An antibody approaching this site on ribose-5-phosphate isomerase B from Actinomycetes faced a mixed chemical surface. Acidic and basic side chains lay close together on helices and loops, among histidines and scattered hydrophobic residues. Covering such a surface strips water from charged groups, a cost that a binder must repay with suitable polar partners and close packing. All structures and binding effects described here were computed rather than measured, and may be mistaken.

Target sequence: MKIAIGSDSSGHGLKDAVIAHLQESGHEVIDVGWDGAGEAEYSAHYAKQVAHLIRDEAADRGVLICGTGIGISISANKVRGIRAAVCSEPFTAKHTREHNGSQIIAFGAFVVAPEMAFAITDAFLGAEFKGGIYQERFEIIAGIEAEEARV

Starting antibody Fv: VH: EVQLVQSGAEVKKPGASVKVSCKASGYTFDIQLIHWVRQAPGQGLEWIGGIYPQIGNTKYRQKFQGRVTMTADTSTSTVYMELSSLRSEDTAVYYCARVPDYYKVRTDHKALYVWGQGTLVTVSS VL: DVQVTQSPSSLSASVGDRVTITCRSSQSTNNPFRYVDLSWYLHKPGKAPQLLIYEISNRASGVPDRFSGSGSGTDFTLTISSLQPEDFATYYCMQYSGGLVTFGQGTKVEIK

Folding the sequences together gives this model.
Amino acid sequence: MKIAIGSDSSGHGLKDAVIAHLQESGHEVIDVGWDGAGEAEYSAHYAKQVAHLIRDEAADRGVLICGTGIGISISANKVRGIRAAVCSEPFTAKHTREHNGSQIIAFGAFVVAPEMAFAITDAFLGAEFKGGIYQERFEIIAGIEAEEARV
Amino acid sequence: EVQLVQSGAEVKKPGASVKVSCKASGYTFDIQLIHWVRQAPGQGLEWIGGIYPQIGNTKYRQKFQGRVTMTADTSTSTVYMELSSLRSEDTAVYYCARVPDYYKVRTDHKALYVWGQGTLVTVSS
Amino acid sequence: DVQVTQSPSSLSASVGDRVTITCRSSQSTNNPFRYVDLSWYLHKPGKAPQLLIYEISNRASGVPDRFSGSGSGTDFTLTISSLQPEDFATYYCMQYSGGLVTFGQGTKVEIK
């Protein structure tokens, strides 16, 4: 699976650990986060980069990391057609994919240790959108997004 | 101001290859695709493909898969489109194009806002 | 394989006329993982194409307000409310989806 990953300076170390884990699991990783050189951009910059790779279908799923995961997730959700969720344990990571059709998960380097980040990521990547009644719920959400974009 | 400046016109024989350059100025390359579009005489606009300059990944229209190669040189802010096994129907004006600067939230649309001046490629025996 | 069909392929009109061009996509998406954008371009011989409308209905910077876009689902419309001499050109719709671009075949607008 192709995975786009991004982080600001706060998430840099955990991003590198997650990349190594994903590569060991046989995934192709596209790293668009801060590379450790120079000044990092604001977290919204990296959120937008991952979100566009997902929307372009250049990557299958995304992972975003900052201090808490919250701001970077909110930023990704401002890109049209993107659903990102902050997850600090594997139950919500699986659930957000299965029920909400999320394309991106986020978590915080101040919140989760590397082993938990691996568990969260594995749960998300091992899950698929269930369709059926969840398709109907998704269409309501998409309708809200479309209506607000017209104003 | 953002500009895309393309290499000059080319004349090629059937079976040859052509490589067209597109140099960006007025911005640093970002993650967004740089697209290539052509128009043959008497025909409409046709998308060929695109490249993500910072990461080198490409997307090609299926019709061109196997004949087109797109590359980027980020140090010179230049992208290239190479089309091989040329035929007379490849005679066209070739354009590079991009979306607006993505650093603003309102600039996340995928319409082609900035266009190069075009490069005429003539394939004749 | 997305197909994008414009109608009509050509039309003749006089200065001041209201002109309507339609664009139809072969696919309506209900896929939660797919984003679709539709845009309109003006193209004159010897010049690069010019963006008129993006995201169905938003005018690009510097585009006169006589140009408007509308539509949803698979059906989209470009309207020129009062045709001007500089508007005689070929018009294209373009669908973006999944990192892929598809142009309509074009609509040539000619002076009557």

Numbering ran sequentially along each chain, without an antibody numbering scheme. Antibody residues are marked heavy or light, and all others belong to the target. Each round mutated the running best, initially the starting design, and was compared with it.

## Round 1: heavy I31M, light Y96H

Predicted affinity fell sharply with heavy I31M and light Y96H. Heavy I31 had rested against Q49 and L53, while light Y96 had hydrogen-bonded to D56. The mutant could not be placed confidently on the target, so its contacts offered no explanation, and neither mutation could be blamed alone.

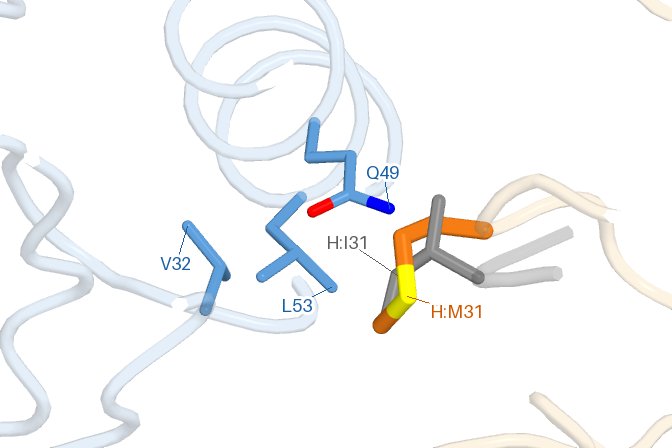
Heavy I31M near V32, Q49 and L53, with the old side chain gray, the new one orange and target residues blue. Each close-up shows one of several predicted models, with close polar atoms joined by dashes; only those that persist from model to model count as bonds in the text.

## Round 2: heavy I31H, light Y35D

Heavy I31H with light Y35D came out far behind in the prediction. No reliable binding geometry emerged. Both mutations put more polar groups at packing positions: heavy I31 against Q49 and L53, and light Y35 against R55 and R80. Aspartate complements arginine in charge, but may have been a poor substitute for a broad ring.

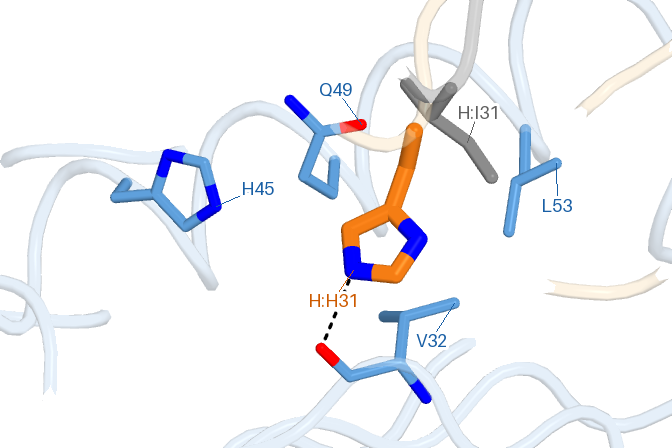
Heavy I31H beside V32, H45, Q49 and L53.

## Round 3: heavy Y103F, light N31D

With heavy Y103F and light N31D, predicted affinity rose. The tyrosine had packed against H45, whereas the phenylalanine also reached K48 and Q49. Light position 31 made no lasting target contact in either form. Removing the hydroxyl plausibly let the ring settle along the helix, although the mutations were not tested separately. Both entered the running best.

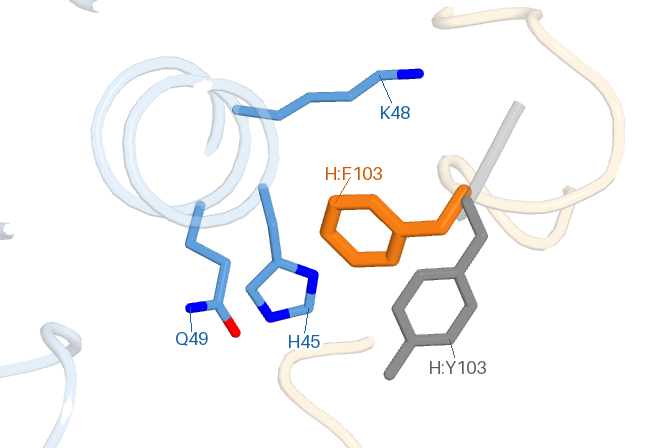
Heavy Y103F with H45, K48 and Q49.

## Round 4: light Y35D, light G99R

Light Y35D and G99R made the antibody much less likely to bind, by the model. Light Y35 had lain against R55, and light G99 had formed a backbone-to-backbone hydrogen bond with D56. Losing the ring or crowding that close approach could have been responsible, but the modelled complex was too uncertain to tell.

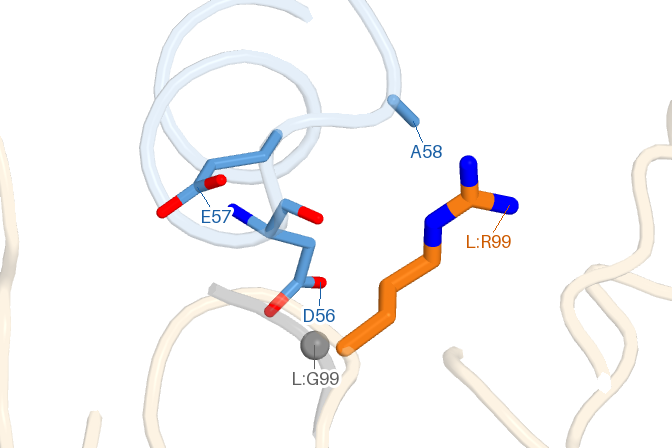
Light G99R near D56, E57 and A58.

## Round 5: heavy F103N, light G99N

Predicted affinity was lower after heavy F103N and light G99N. Heavy N103 only grazed K48, where the ring had spanned H45, K48 and Q49. Light N99 touched D56 without the glycine's backbone hydrogen bond, and heavy D108 lost its bond to the R80 backbone. Reduced packing and lost hydrogen bonds may both have contributed.

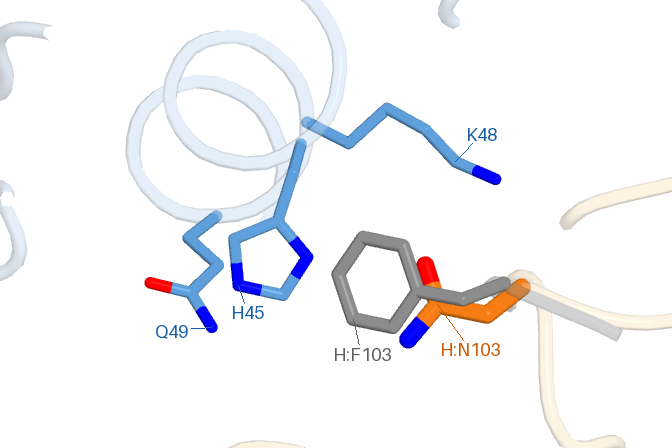
Heavy F103N alongside H45, K48 and Q49.

## Round 6: heavy D108N

The single mutation heavy D108N lowered predicted affinity steeply. The aspartate had packed against R55, formed a salt bridge with it and hydrogen-bonded to the R80 backbone. Asparagine kept only the backbone hydrogen bond to R55, and now leaned on H52. Since the side chains are similar in size, the carboxylate's charge and ability to accept hydrogen bonds probably mattered in this basic neighbourhood.

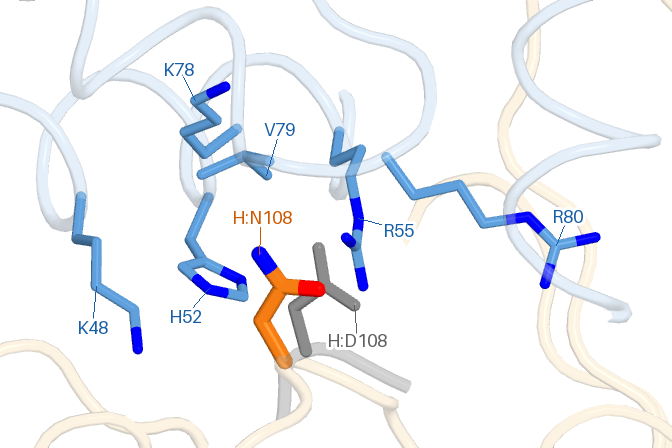
Heavy D108N among K48, H52, R55 and R80.

## Round 7: light Y96R

Light Y96R came out behind in the prediction. The tyrosine's hydrogen bond to D56 disappeared, and the arginine brought a positive charge close to R55, suggesting repulsion. Heavy Y102 also lost its hold on K48 and H52, and new packing elsewhere against V79 and Q135 apparently did not compensate.

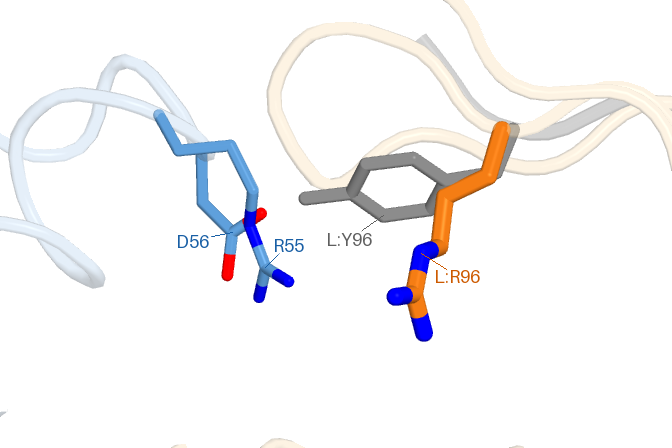
Light Y96R with R55 and D56.

## Round 8: heavy F29K

Heavy F29K raised predicted affinity and joined the running best. Neither residue contacted the target steadily at this stage, so the effect appeared indirect, perhaps through a shift of the loop. Heavy D30 gained a hydrogen bond to H45, the heavy I31 backbone bonded to Q49, and heavy I55 met L53, although heavy Y102 stopped packing against K48.

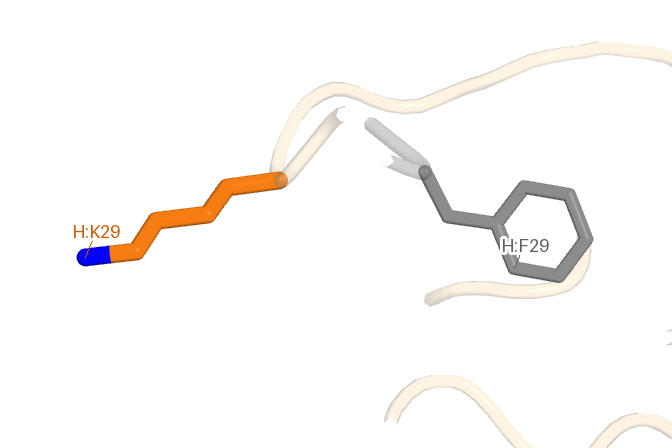
Heavy F29K, with the old binder overlaid on the new pose and no target residue near enough to draw.

## Round 9: heavy I31N, light Y96N

The pair heavy I31N and light Y96N left the design less likely to bind, by the model. Heavy N31 merely brushed V32 and Q49, giving up the isoleucine's packing on Q49 and L53 and its backbone bond to Q49. Light N96 no longer reached D56, and heavy D30 lost its bond to H45. Asparagine may have been too polar at the first position and too short at the second.

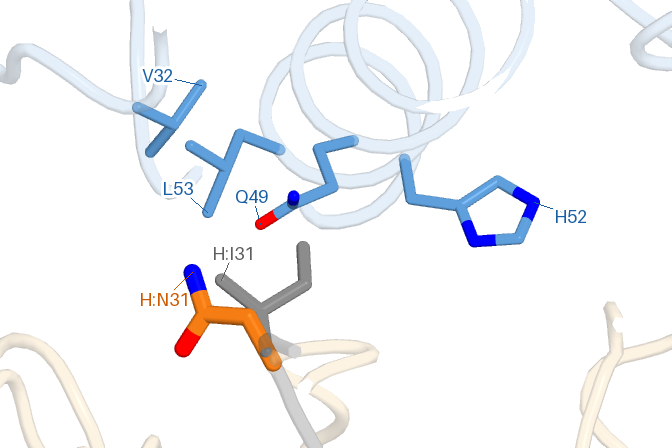
Heavy I31N near V32, Q49, H52 and L53.

## Round 10: heavy K59R, light F33T

When heavy K59R was combined with light F33T, predicted affinity fell. The arginine preserved the lysine's hydrogen bond to the E57 backbone. The threonine retained only F138 from a patch that had included F129 and Q135. Lost aromatic packing seemed the likelier cause, though contacts with A58 and Q49 were also lost elsewhere.

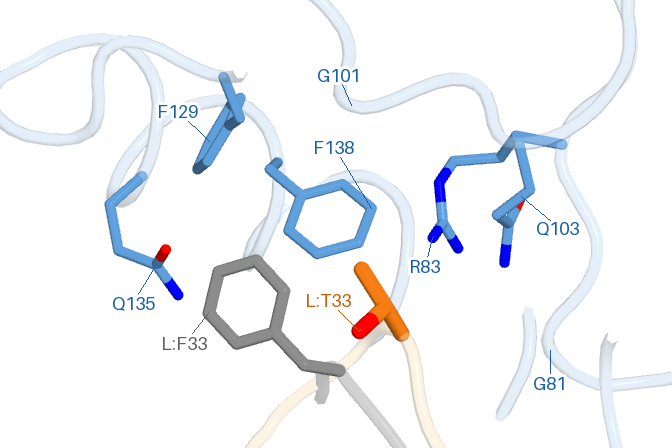
Light F33T with surrounding residues including F129, Q135 and F138.

## Round 11: light P32R, light F33Y

Light P32R together with light F33Y gave lower predicted affinity. The proline had packed against F138, but the arginine only skimmed it and R83. The tyrosine kept F129 while losing Q135 and F138. Replacing a rigid proline may have loosened the loop, although this round alone could not separate the mutations.

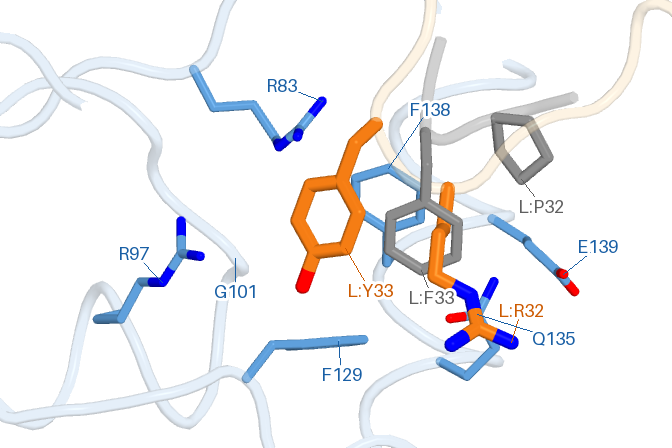
Light P32R and F33Y near R83, F129, Q135 and F138.

## Round 12: heavy L33S, light E55Y

The variant carrying heavy L33S and light E55Y finished behind in the prediction. Heavy position 33 remained in marginal contact with D56. Light Y55 lay against R80 but could not reproduce the glutamate's salt bridge. That loss may have outweighed new light-chain contacts with R97, F129 and Q135, though a cost from the smaller serine remained possible.

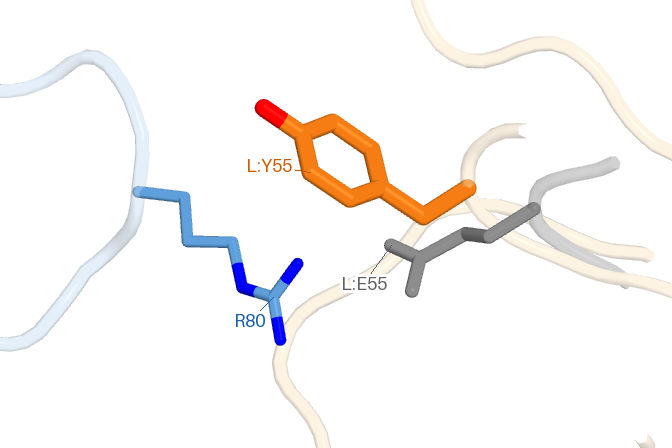
Light E55Y beside R80.

## Round 13: light F33Y

On its own, light F33Y left predicted affinity essentially unchanged, and was not carried forward. The tyrosine kept the packing against Q135 and F138, trading contact with F129 for a hydrogen bond to Q135. This tolerance suggested that the setback in round 11 came from light P32R, alone or in combination with the tyrosine.

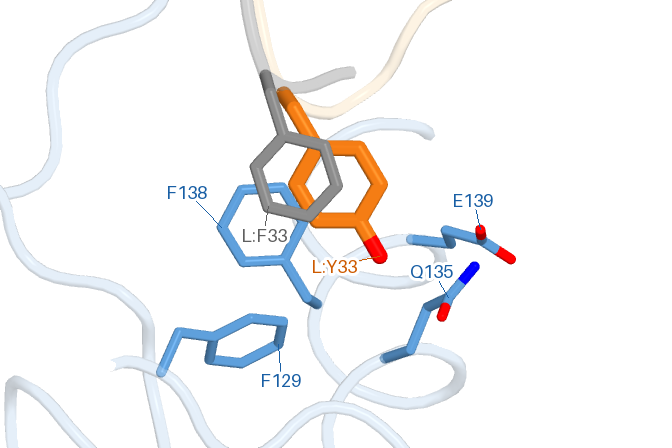
Light F33Y with F129, Q135, F138 and E139.

## Round 14: heavy L33F, heavy V99A

Predicted affinity was higher with heavy L33F and V99A, and both passed into the running best. The phenylalanine packed against D56, which the leucine had scarcely reached. Heavy position 99 had no steady target contact either way, though alanine may have made room within the antibody. Elsewhere, packing was gained at V32, K48 and R97, while hydrogen bonds to H45 and Q49 and a contact with L53 were lost, leaving the source of the benefit uncertain.

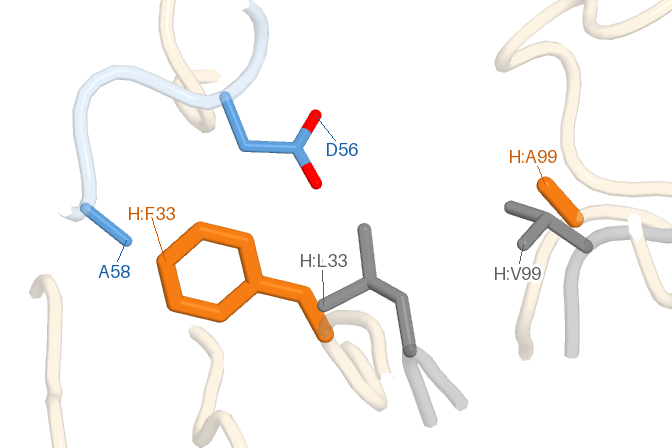
Heavy L33F and V99A, shown with D56 and A58.

## Round 15: heavy F103W, light G98L

Heavy F103W and light G98L caused a large fall in predicted affinity. The tryptophan held H45 but lost K48 and Q49. The leucine pressed against E57, where glycine had only grazed R55, D56 and E57. Light R34 lost its salt bridge to E57, and backbone hydrogen bonds from light P32 to R83 and light G99 to D56 vanished. Added bulk at either position may have displaced the loops.

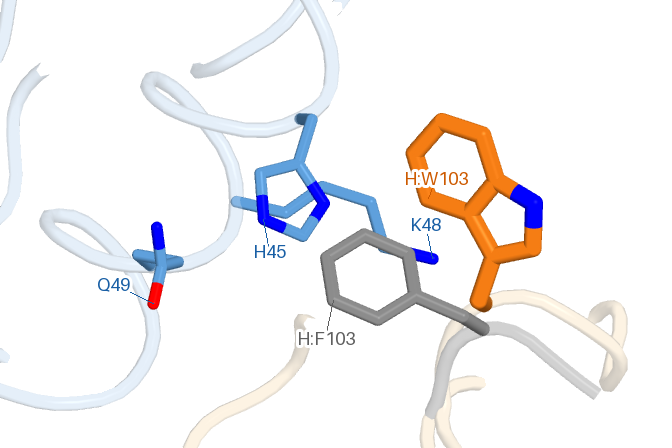
Heavy F103W next to H45, K48 and Q49.

## The resulting design and the site's preferences

The best design overall came from round 14. It carried heavy F29K, L33F, V99A and Y103F with light N31D, and its predicted affinity was far higher than that of the start. In its modelled complex, heavy K29 now engaged the target directly, including a salt bridge to E41.

Final antibody Fv: VH: EVQLVQSGAEVKKPGASVKVSCKASGYTKDIQFIHWVRQAPGQGLEWIGGIYPQIGNTKYRQKFQGRVTMTADTSTSTVYMELSSLRSEDTAVYYCARAPDYFKVRTDHKALYVWGQGTLVTVSS VL: DVQVTQSPSSLSASVGDRVTITCRSSQSTNDPFRYVDLSWYLHKPGKAPQLLIYEISNRASGVPDRFSGSGSGTDFTLTISSLQPEDFATYYCMQYSGGLVTFGQGTKVEIK

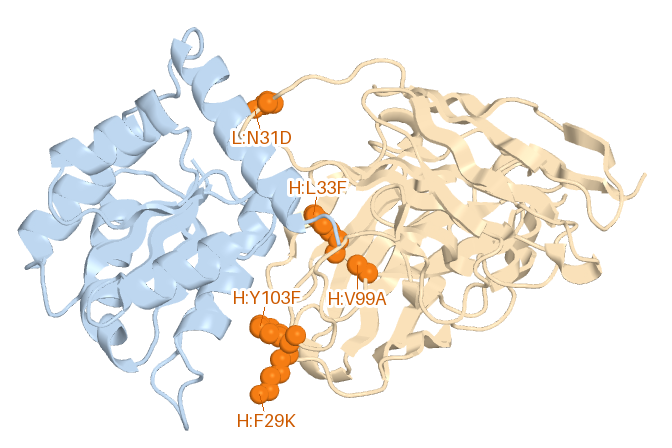
The whole final complex, with the target pale blue, the antibody pale orange and side chains that differ from the start as orange spheres.

The predictions favored matched polar partners around R55, D56, E57 and R80. D56 received hydrogen bonds from heavy Y52, light Y96 and the light G99 backbone, and a salt bridge from heavy K110. Light R34 paired with E57, and light E55 with R80. Single mutations supported tyrosine over arginine at light position 96 and, strongly, aspartate over asparagine at heavy position 108, although that aspartate's salt bridge was absent from the final model.

Around this centre, the predictions favored nonpolar and aromatic packing: phenylalanine at heavy positions 33 and 103, isoleucine at heavy 31, tyrosine at light 35, and proline at light 32 followed by phenylalanine or tyrosine near F129 and F138. They disfavored a new positive charge beside R55, a small polar or oversized residue at heavy 103, and side chains in place of light G98 or G99. Most of these preferences came from paired mutations, and so were less certain for any one position.